The nanobody covered a surface of loops on a tributyrin esterase from Methanothermobacter, where acidic side chains lay among aromatic and aliphatic ones. All structures and outcomes described here were computed, and none was measured.

Target: MTSGEIVVHGNADDGVGFGTYNGTIVVHGNADDGVGFGTYNGTIVVHGDAGDGIGQLNKGGVIIIEGDIGDLAGLYMLSGDLIITGDAGKDLGDWIIGGNIYVAGDFETGTNAKVVEPEKEDVDKLSALFNQYSVDASPEEFKKIQRKEIRPFYG

Starting nanobody: QVQLQESGGGSVQAGGSLTLSCAASGYTYETVLTGWFRQAPGKENEGVAAIILSNGETTYADSVKGRFTISRDNAKDTVYLRMNSLKPEDTAIYYCASLRFDYRRGLFKKYWGQGTQVTVSS

Here is the predicted structure of the unmutated complex.
């Protein structure tokens, strides 16, 4: 458990922020696969590209990628925010359970994920985060992805 | 590497039944979700049904709820889709896909089968 901050000057490898708990990680470069896997209320900011599986099983974490990412981002995400300023690959939000995914670039949604219209609250949240973490993006240009309303045996 | 093979497709009259099988081979792990997806001519790929292999929890698309049943036989590493009360609108290529944890990469990966044709005539 940490409430501190870690700053990486340069690129990072796989698993940045794996199991992060209430801490903050800022990478001033690219990362690879598995950024923010199983994050619990932590914050992870990557000022660059990242790989596959970003934010899988995220619960309450805020994960910001200022760049492009690969496939299967947000799989089984439970709550929190996943924010991608560039392109996100295939199966975005595959089997998402809860939380919000924001992407400014191109993407293909996964199973049980749908695109919804962002509200003013979404734009305000993105604007605050981008200001706080020096992310060069326009909060008004994001698509929002959430779970479809699926219930066992009713949909 | 994981390989998925669908079988059980074919042609049937409206109101009929078919059972599809999705057999997994190669390197397989627990914590596996397997789903069925379909793509009709001129339409996008859509999810049909899914099952969590460890506890048997299922989910269905509204369009098939009450008519299709997904089940598993973990000893055979096989997932089934029993399709009853078939309609012409169910005509599609049916694909299975499985989510499996990749211990080397520390994340889930998705694997697809080759597909099996289901044709429902009036």
């Amino acid at each position: 458990m940490t409430s501190g901050e870690i700053v990486v000057h340069g690129n990072a490898d796989d698993g940045v922020g794996f199991g992060t708990y209430n801490g903050t990680i800022v990478v001033h470069g690219n990362a690879d696969d598995g950024v923010g896997f199983g994050t619990y209320n932590g914050t992870i900011v990557v000022h660059g590209d990242a790989g596959d599986g970003i934010g899988q099983l995220n619960k309450g974490g805020v994960i910001i990628i200022e760049g492009d990412i690969g496939d299967l981002a947000g799989l089984y995400m439970l709550s929190g925010d996943l924010i991608i300023t560039g392109d996100a690959g295939k199966d975005l939000g595959d089997w998402i359970i809860g939380g919000n995914i924001y992407v400014a670039g191109d993407f293909e949604t996964g199973t049980n994920a749908k695109v919804v219209e962002p509200e003013k609250e979404d734009v305000d949240k993105l604007s605050a985060l981008f200001n706080q973490y020096s992310v060069d993006a326009s909060p008004e240009e994001f698509k929002k992805i959430q779970r479809k309303e699926i219930r066992p045996f009713y949909g | 590497q994981v390989q998925l093979q669908e079988s059980g497709g074919g042609s049937v009259q409206a109101g009929g039944s078919l059972t599809l099988s999705c057999a997994a081979s190669g390197y397989t792990y627990e914590t596996v979700l397997t789903g069925w997806f379909r793509q009709a001519p001129g339409k996008e790929n859509e999810g049909v049904a899914a099952i969590i292999l460890s506890n048997g929890e299922t989910t269905y698309a509204d369009s098939v709820k009450g008519r299709f049943t997904i089940s598993r036989d973990n000893a055979k590493d096989t997932v089934y889709l029993r399709m009853n009360s078939l309609k012409p609108e169910d005509t599609a290529i049916y694909y299975c896909a499985s989510l499996r944890f990749d211990y080397r990469r520390g994340l889930f990966k998705k694997y697809w089968g080759q597909g099996t044709q289901v044709t429902v005539s009036s």

Residues are numbered sequentially along each chain, not by an antibody scheme. Each step applied changes to the incumbent, the best nanobody so far, and was compared with it.

## Step 1: CDR1 and CDR3

The Leu33Met/Lys110Arg variant was predicted to bind less tightly than the starting design. Binder Leu33 had rested on target Trp95, while Lys110 formed salt bridges with target Asp91 and Asp94. The variant could not be placed reliably. Since arginine retains the charge, side-chain shape may have mattered at either position.

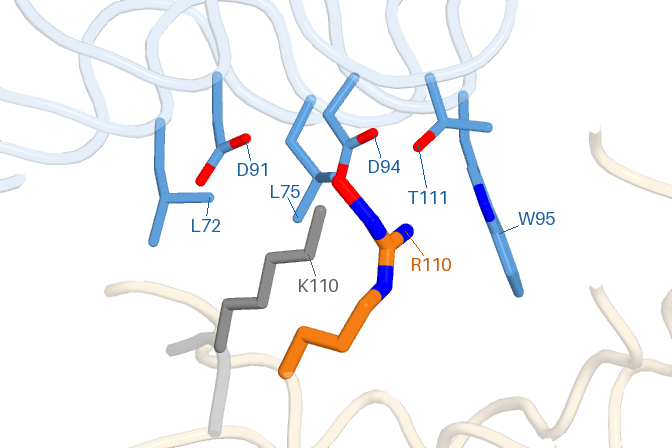
Lys110Arg near target Asp91 and Asp94, with the old side chain gray, the new one orange and target residues blue. Each close-up shows one of several predicted models, with close polar atoms joined by dashes; the description keeps to bonds found in a majority of the models.

## Step 2: Two CDR3 leucines

With Leu99Gly/Leu107Ala, predicted recognition of the target was poorer. Binder Leu99 had lain against target Leu75 and Trp95, and Leu107 against target Asp33. No dependable complex emerged, perhaps because both truncations removed packing surface.

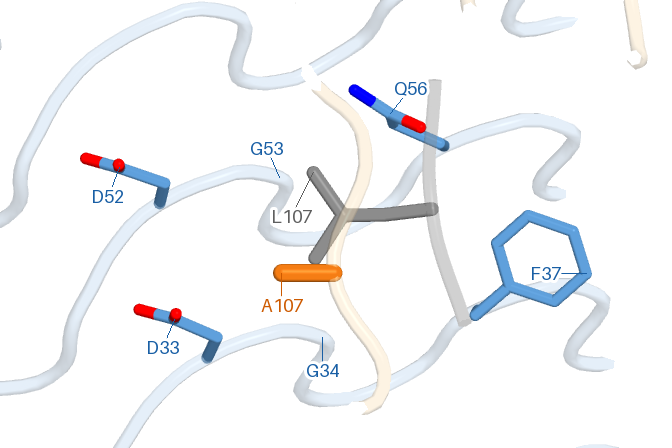
Leu107Ala near target Asp33, Phe37 and Asp52.

## Step 3: Positions 108 and 109

For Phe108Thr/Lys109Arg, the computed consequence for complex formation was a loss. Binder Phe108 had contacted target Phe37, Leu57 and Leu75, with a backbone hydrogen bond to Gln56; Lys109 had paired with target Asp52. The new pose was uncertain, but small, polar threonine seemed unlikely to replace the ring's hydrophobic contacts.

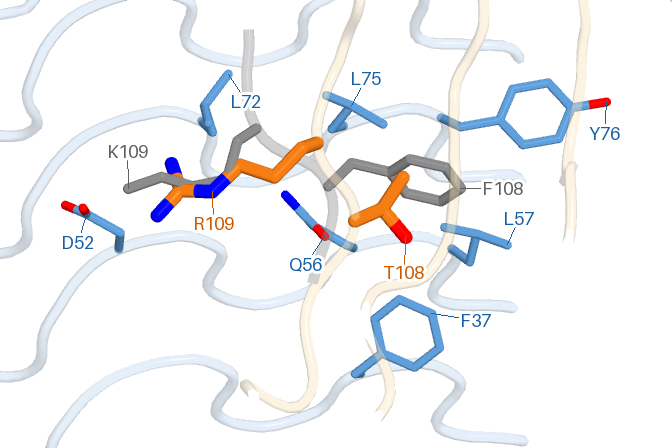
Phe108Thr/Lys109Arg near target Phe37, Asp52, Leu57 and Leu75.

## Step 4: All three CDRs

Leu33Ile/Ile52Lys/Leu99Ile improved predicted binding and became the incumbent. Binder Ile33 kept target Trp95 and added Tyr76, while Ile99 retained target Leu75 and Trp95. Lys52 reached target Phe153, where isoleucine had made no steady contact. This broader coverage of aromatic residues may have outweighed a lost framework contact with target Thr111, although no change was tested alone.

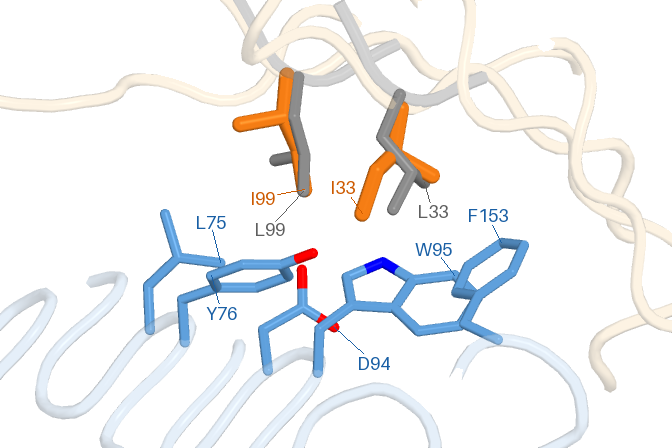
Leu33Ile and Leu99Ile near target Leu75, Tyr76 and Trp95.

## Step 5: Within CDR3

As a variant of the incumbent, Arg104Ser/Gly106Pro/Lys109Tyr was predicted to be a far weaker binder. Binder Arg104 had lacked a steady partner, Gly106 had grazed target Phe18 and Phe37, and Lys109 now only brushed target Leu72. These slight contacts did not explain the result, and the variant had no reliable pose.

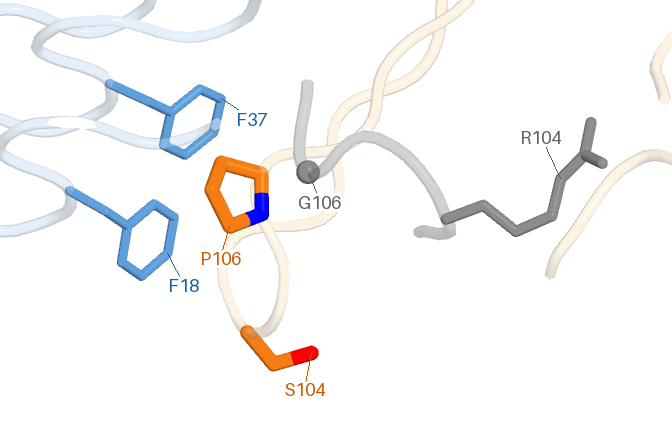
Gly106Pro and Arg104Ser, laid onto the incumbent's pose, near target Phe18 and Phe37.

## Step 6: CDR2 and CDR3

Lys52Leu/Leu107Tyr/Lys110Pro was expected to bind less tightly than the incumbent. The pose shifted, and binder Tyr107 spread across a wider patch, hydrogen bonding to target Asp52. However, Leu52 lost target Phe153, Pro110 gave up the salt bridges to target Asp91 and Asp94, and binder Arg105 parted from target Asp33. The added packing apparently could not replace these charge pairs.

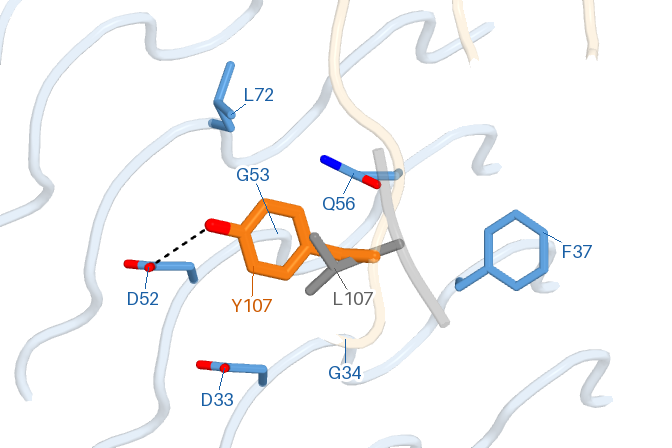
Leu107Tyr near target Asp33, Asp52, Gln56 and Leu72.

## Step 7: Within CDR2

In the Ala50His/Lys52Phe/Thr58Val variant, predicted recognition was essentially intact, and the incumbent was kept. Binder His50 met target Trp95 as alanine had, Phe52 exchanged target Phe153 for Tyr76, and Val58 lost only marginal contacts. This edge of the interface seemed to tolerate larger rings without profiting from them.

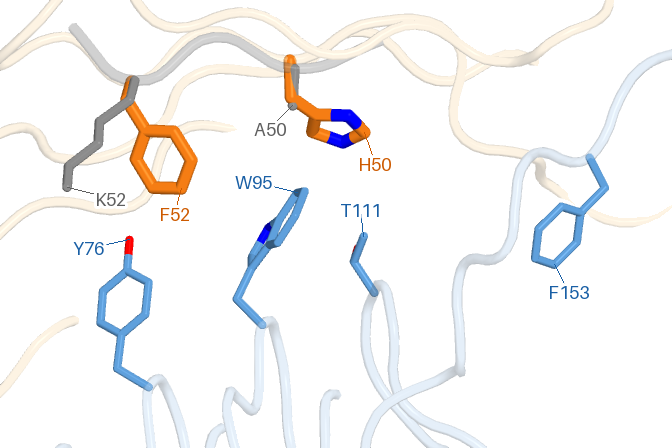
Ala50His/Lys52Phe near target Tyr76, Trp95 and Phe153.

## Step 8: Positions 58, 105 and 108

Thr58Arg/Arg105Ser/Phe108Val brought a large loss in predicted complex formation. Binder Thr58 had been peripheral, but serine could not reproduce the Arg105 salt bridge to target Asp33, and valine offered much less hydrophobic surface than Phe108. Either loss could have contributed; the variant's placement remained unresolved.

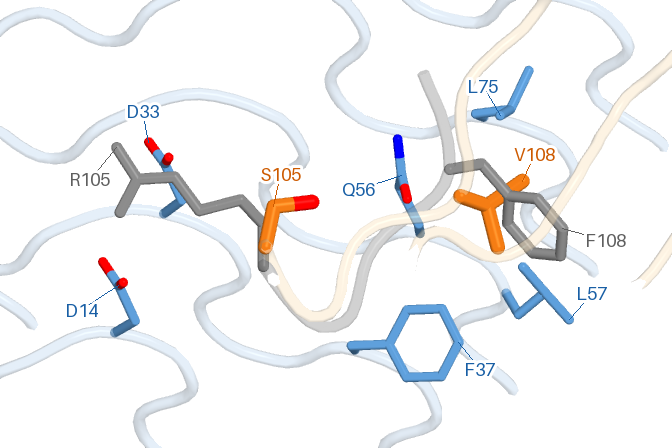
Phe108Val and Arg105Ser near target Asp33, Phe37, Leu57 and Leu75.

## Step 9: Positions 31, 53 and 106

Thr31Ser/Leu53Ala/Gly106Pro strengthened predicted binding and was carried forward. Binder positions 31 and 53 made no steady contact before or after, whereas Pro106 settled against target Phe18, which glycine had only grazed. Binder Val32 also gained target Tyr76, while Leu107 left target Asp33. Proline may have supplied packing and rigidity, but its presence in step 5 showed that the outcome depended on the accompanying changes.

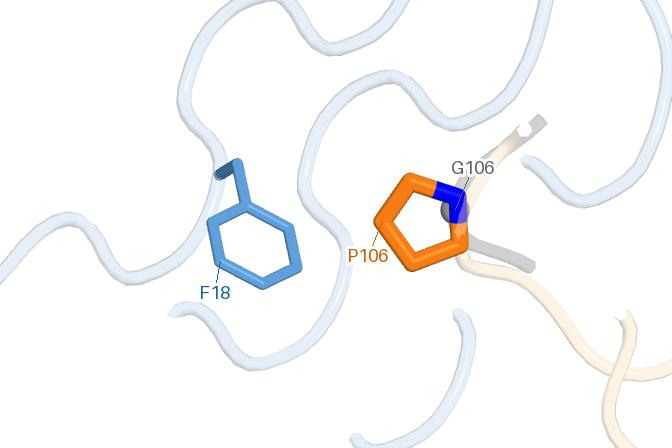
Gly106Pro beside target Phe18.

## Step 10: Positions 106 and 107

Pro106Asp/Leu107His was modelled as a weaker binder than the incumbent. Binder Asp106 still met target Phe18, and His107 extended beyond leucine's contact with target Phe37 to residues including Asp33 and Asp52. A carboxylate probably suited this aromatic and acidic neighbourhood poorly, despite the wider contact next door.

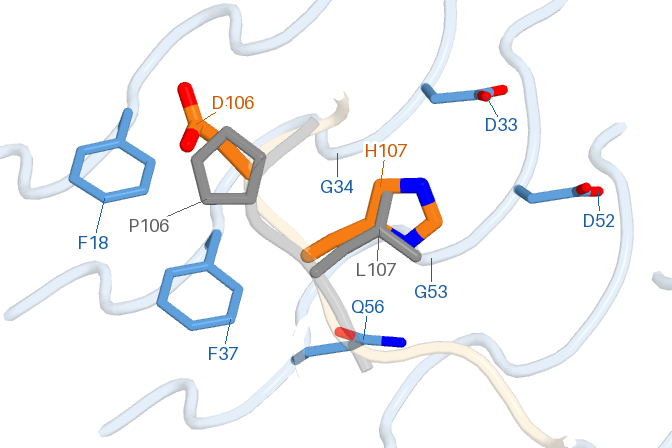
Pro106Asp/Leu107His near target Phe18, Asp33, Phe37 and Asp52.

## Step 11: Positions 32, 58 and 110

The Val32Lys/Thr58Tyr/Lys110Leu variant was predicted to bind far less tightly. Binder Val32 had leaned on target Tyr76, Thr58 had no steady partner, and Lys110 had bridged target Asp91 and Asp94. No trustworthy pose was found. Adding charge at a hydrophobic contact while removing it beside two aspartates offered a plausible explanation.

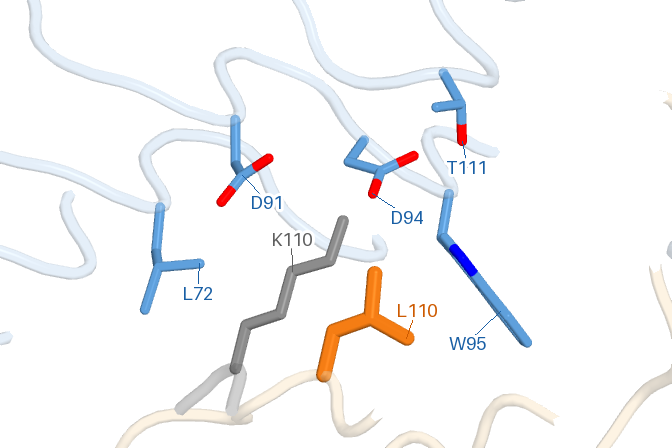
Lys110Leu near target Leu72, Asp91 and Asp94.

## Step 12: Positions 59, 99 and 105

With Thr59Gly/Ile99Pro/Arg105Met, computed recognition was poorer. Binder Pro99 kept target Leu75 and Trp95 and added Tyr76. Gly59, however, lost threonine's hydrogen bond to the backbone of target Pro152, and neutral Met105 lost the salt bridges to target Asp14 and Asp33. Binder Pro106 also left target Phe18. The polar losses seemed the likeliest cause.

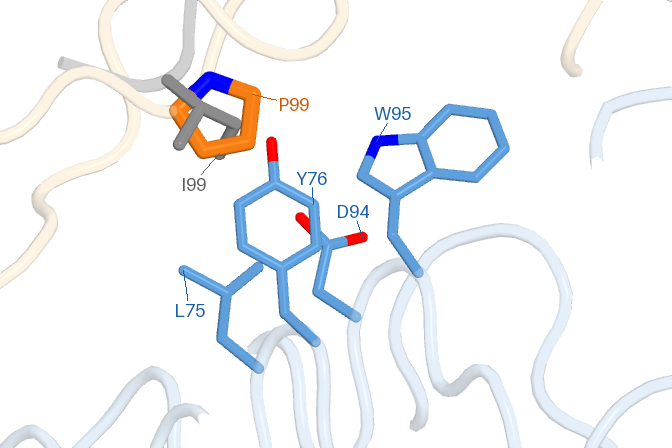
Ile99Pro near target Leu75, Tyr76 and Trp95.

## Step 13: Positions 33 and 108

For Ile33Pro/Phe108Leu, the predicted effect on complex formation was a large loss. Binder Ile33 had covered target Tyr76 and Trp95, and Phe108 had nestled among target Phe37, Gln56, Leu57, Leu75 and Tyr76. The variant's pose was unreliable. Proline may have distorted CDR1, or leucine may have underfilled the ring's site.

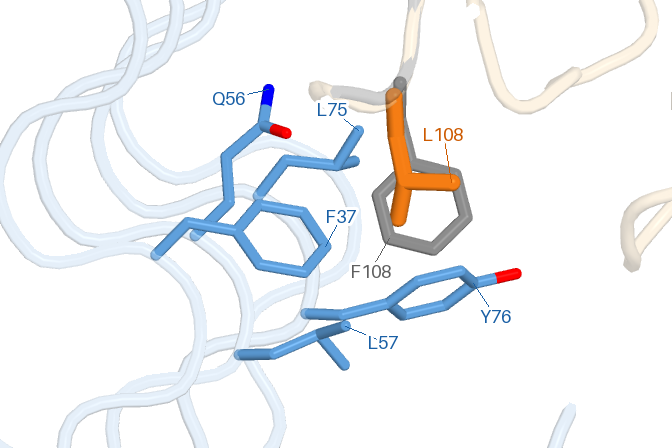
Phe108Leu near target Phe37, Leu57, Leu75 and Tyr76.

## Step 14: Positions 107 to 109

Leu107Glu/Phe108Trp/Lys109Arg severely impaired predicted binding. Binder Leu107 had touched target Phe37, Phe108 had occupied its hydrophobic site, and Lys109 had skimmed target Leu72. With no credible pose, the cause remained conjectural: glutamate may have been repelled by nearby target aspartates, or tryptophan may have been too bulky.

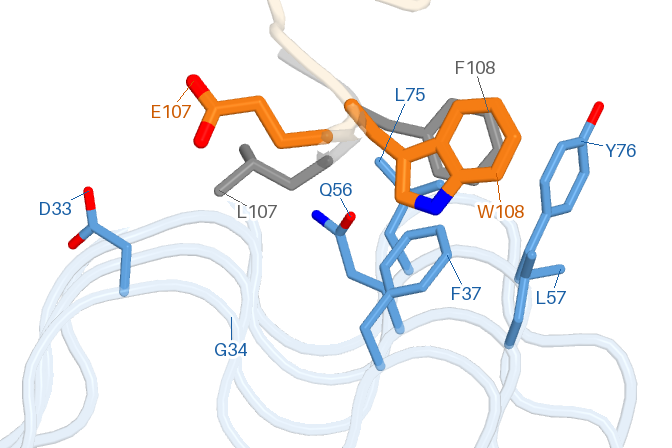
Leu107Glu and Phe108Trp, laid onto the incumbent's pose, near target Asp33, Phe37 and Leu75.

## Step 15: Positions 29 and 107

Tyr29Leu/Leu107Met was predicted to be a stronger binder and replaced the incumbent. Binder position 29 made no steady contact in either form. Met107 lay against target Asp52 and Gly53, where leucine had contacted Phe37, and framework Asp62 gained target Tyr154. A flexible, uncharged side chain may have fitted this patch better, though its effect was not isolated.

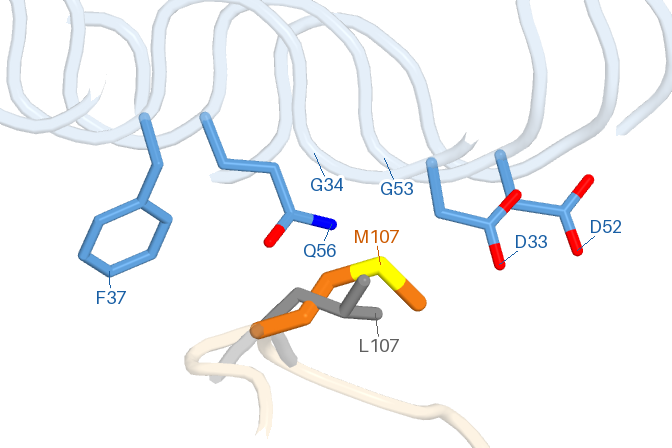
Leu107Met near target Phe37, Asp52 and Gly53.

## The resulting design

The best design combined the changes of steps 4, 9 and 15: Tyr29Leu/Thr31Ser/Leu33Ile/Ile52Lys/Leu53Ala/Leu99Ile/Gly106Pro/Leu107Met. Its predicted binding was far better than that of the starting nanobody, although the modelled interface was only moderately certain.

Final nanobody: QVQLQESGGGSVQAGGSLTLSCAASGYTLESVITGWFRQAPGKENEGVAAIKASNGETTYADSVKGRFTISRDNAKDTVYLRMNSLKPEDTAIYYCASIRFDYRRPMFKKYWGQGTQVTVSS

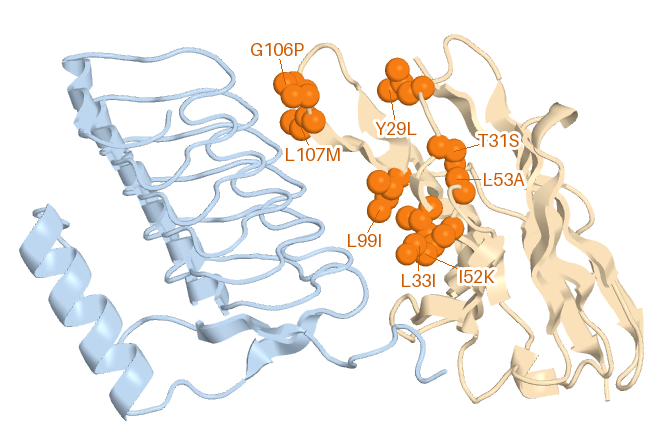
The whole final complex, with the target pale blue, the binder pale orange and side chains differing from the start as orange spheres.

Because changes were always tested together, preferences at single positions remained inferences. The predictions favored a hydrophobic centre, with binder Phe108 among target Phe37, Leu57, Leu75 and Tyr76, and the branched side chains of binder Val32, Ile33 and Ile99 covering target Leu75, Tyr76 and Trp95. Around it they favored positive charges, with binder Arg105 facing target Asp14 and Asp33, and Lys110 facing target Asp91 and Asp94. Binder Thr59 supplied a hydrogen bond to target Pro152, Pro106 met target Phe18, and Met107 lay over target Asp52 and Gly53.

The predictions disfavored every variant that replaced binder Phe108, Arg105 or Lys110, or put an acid at position 106 or 107. Wider contact from a ring at 107 was not sufficient; the favored designs added modest nonpolar packing while keeping the central phenylalanine and the salt bridges on either side of it.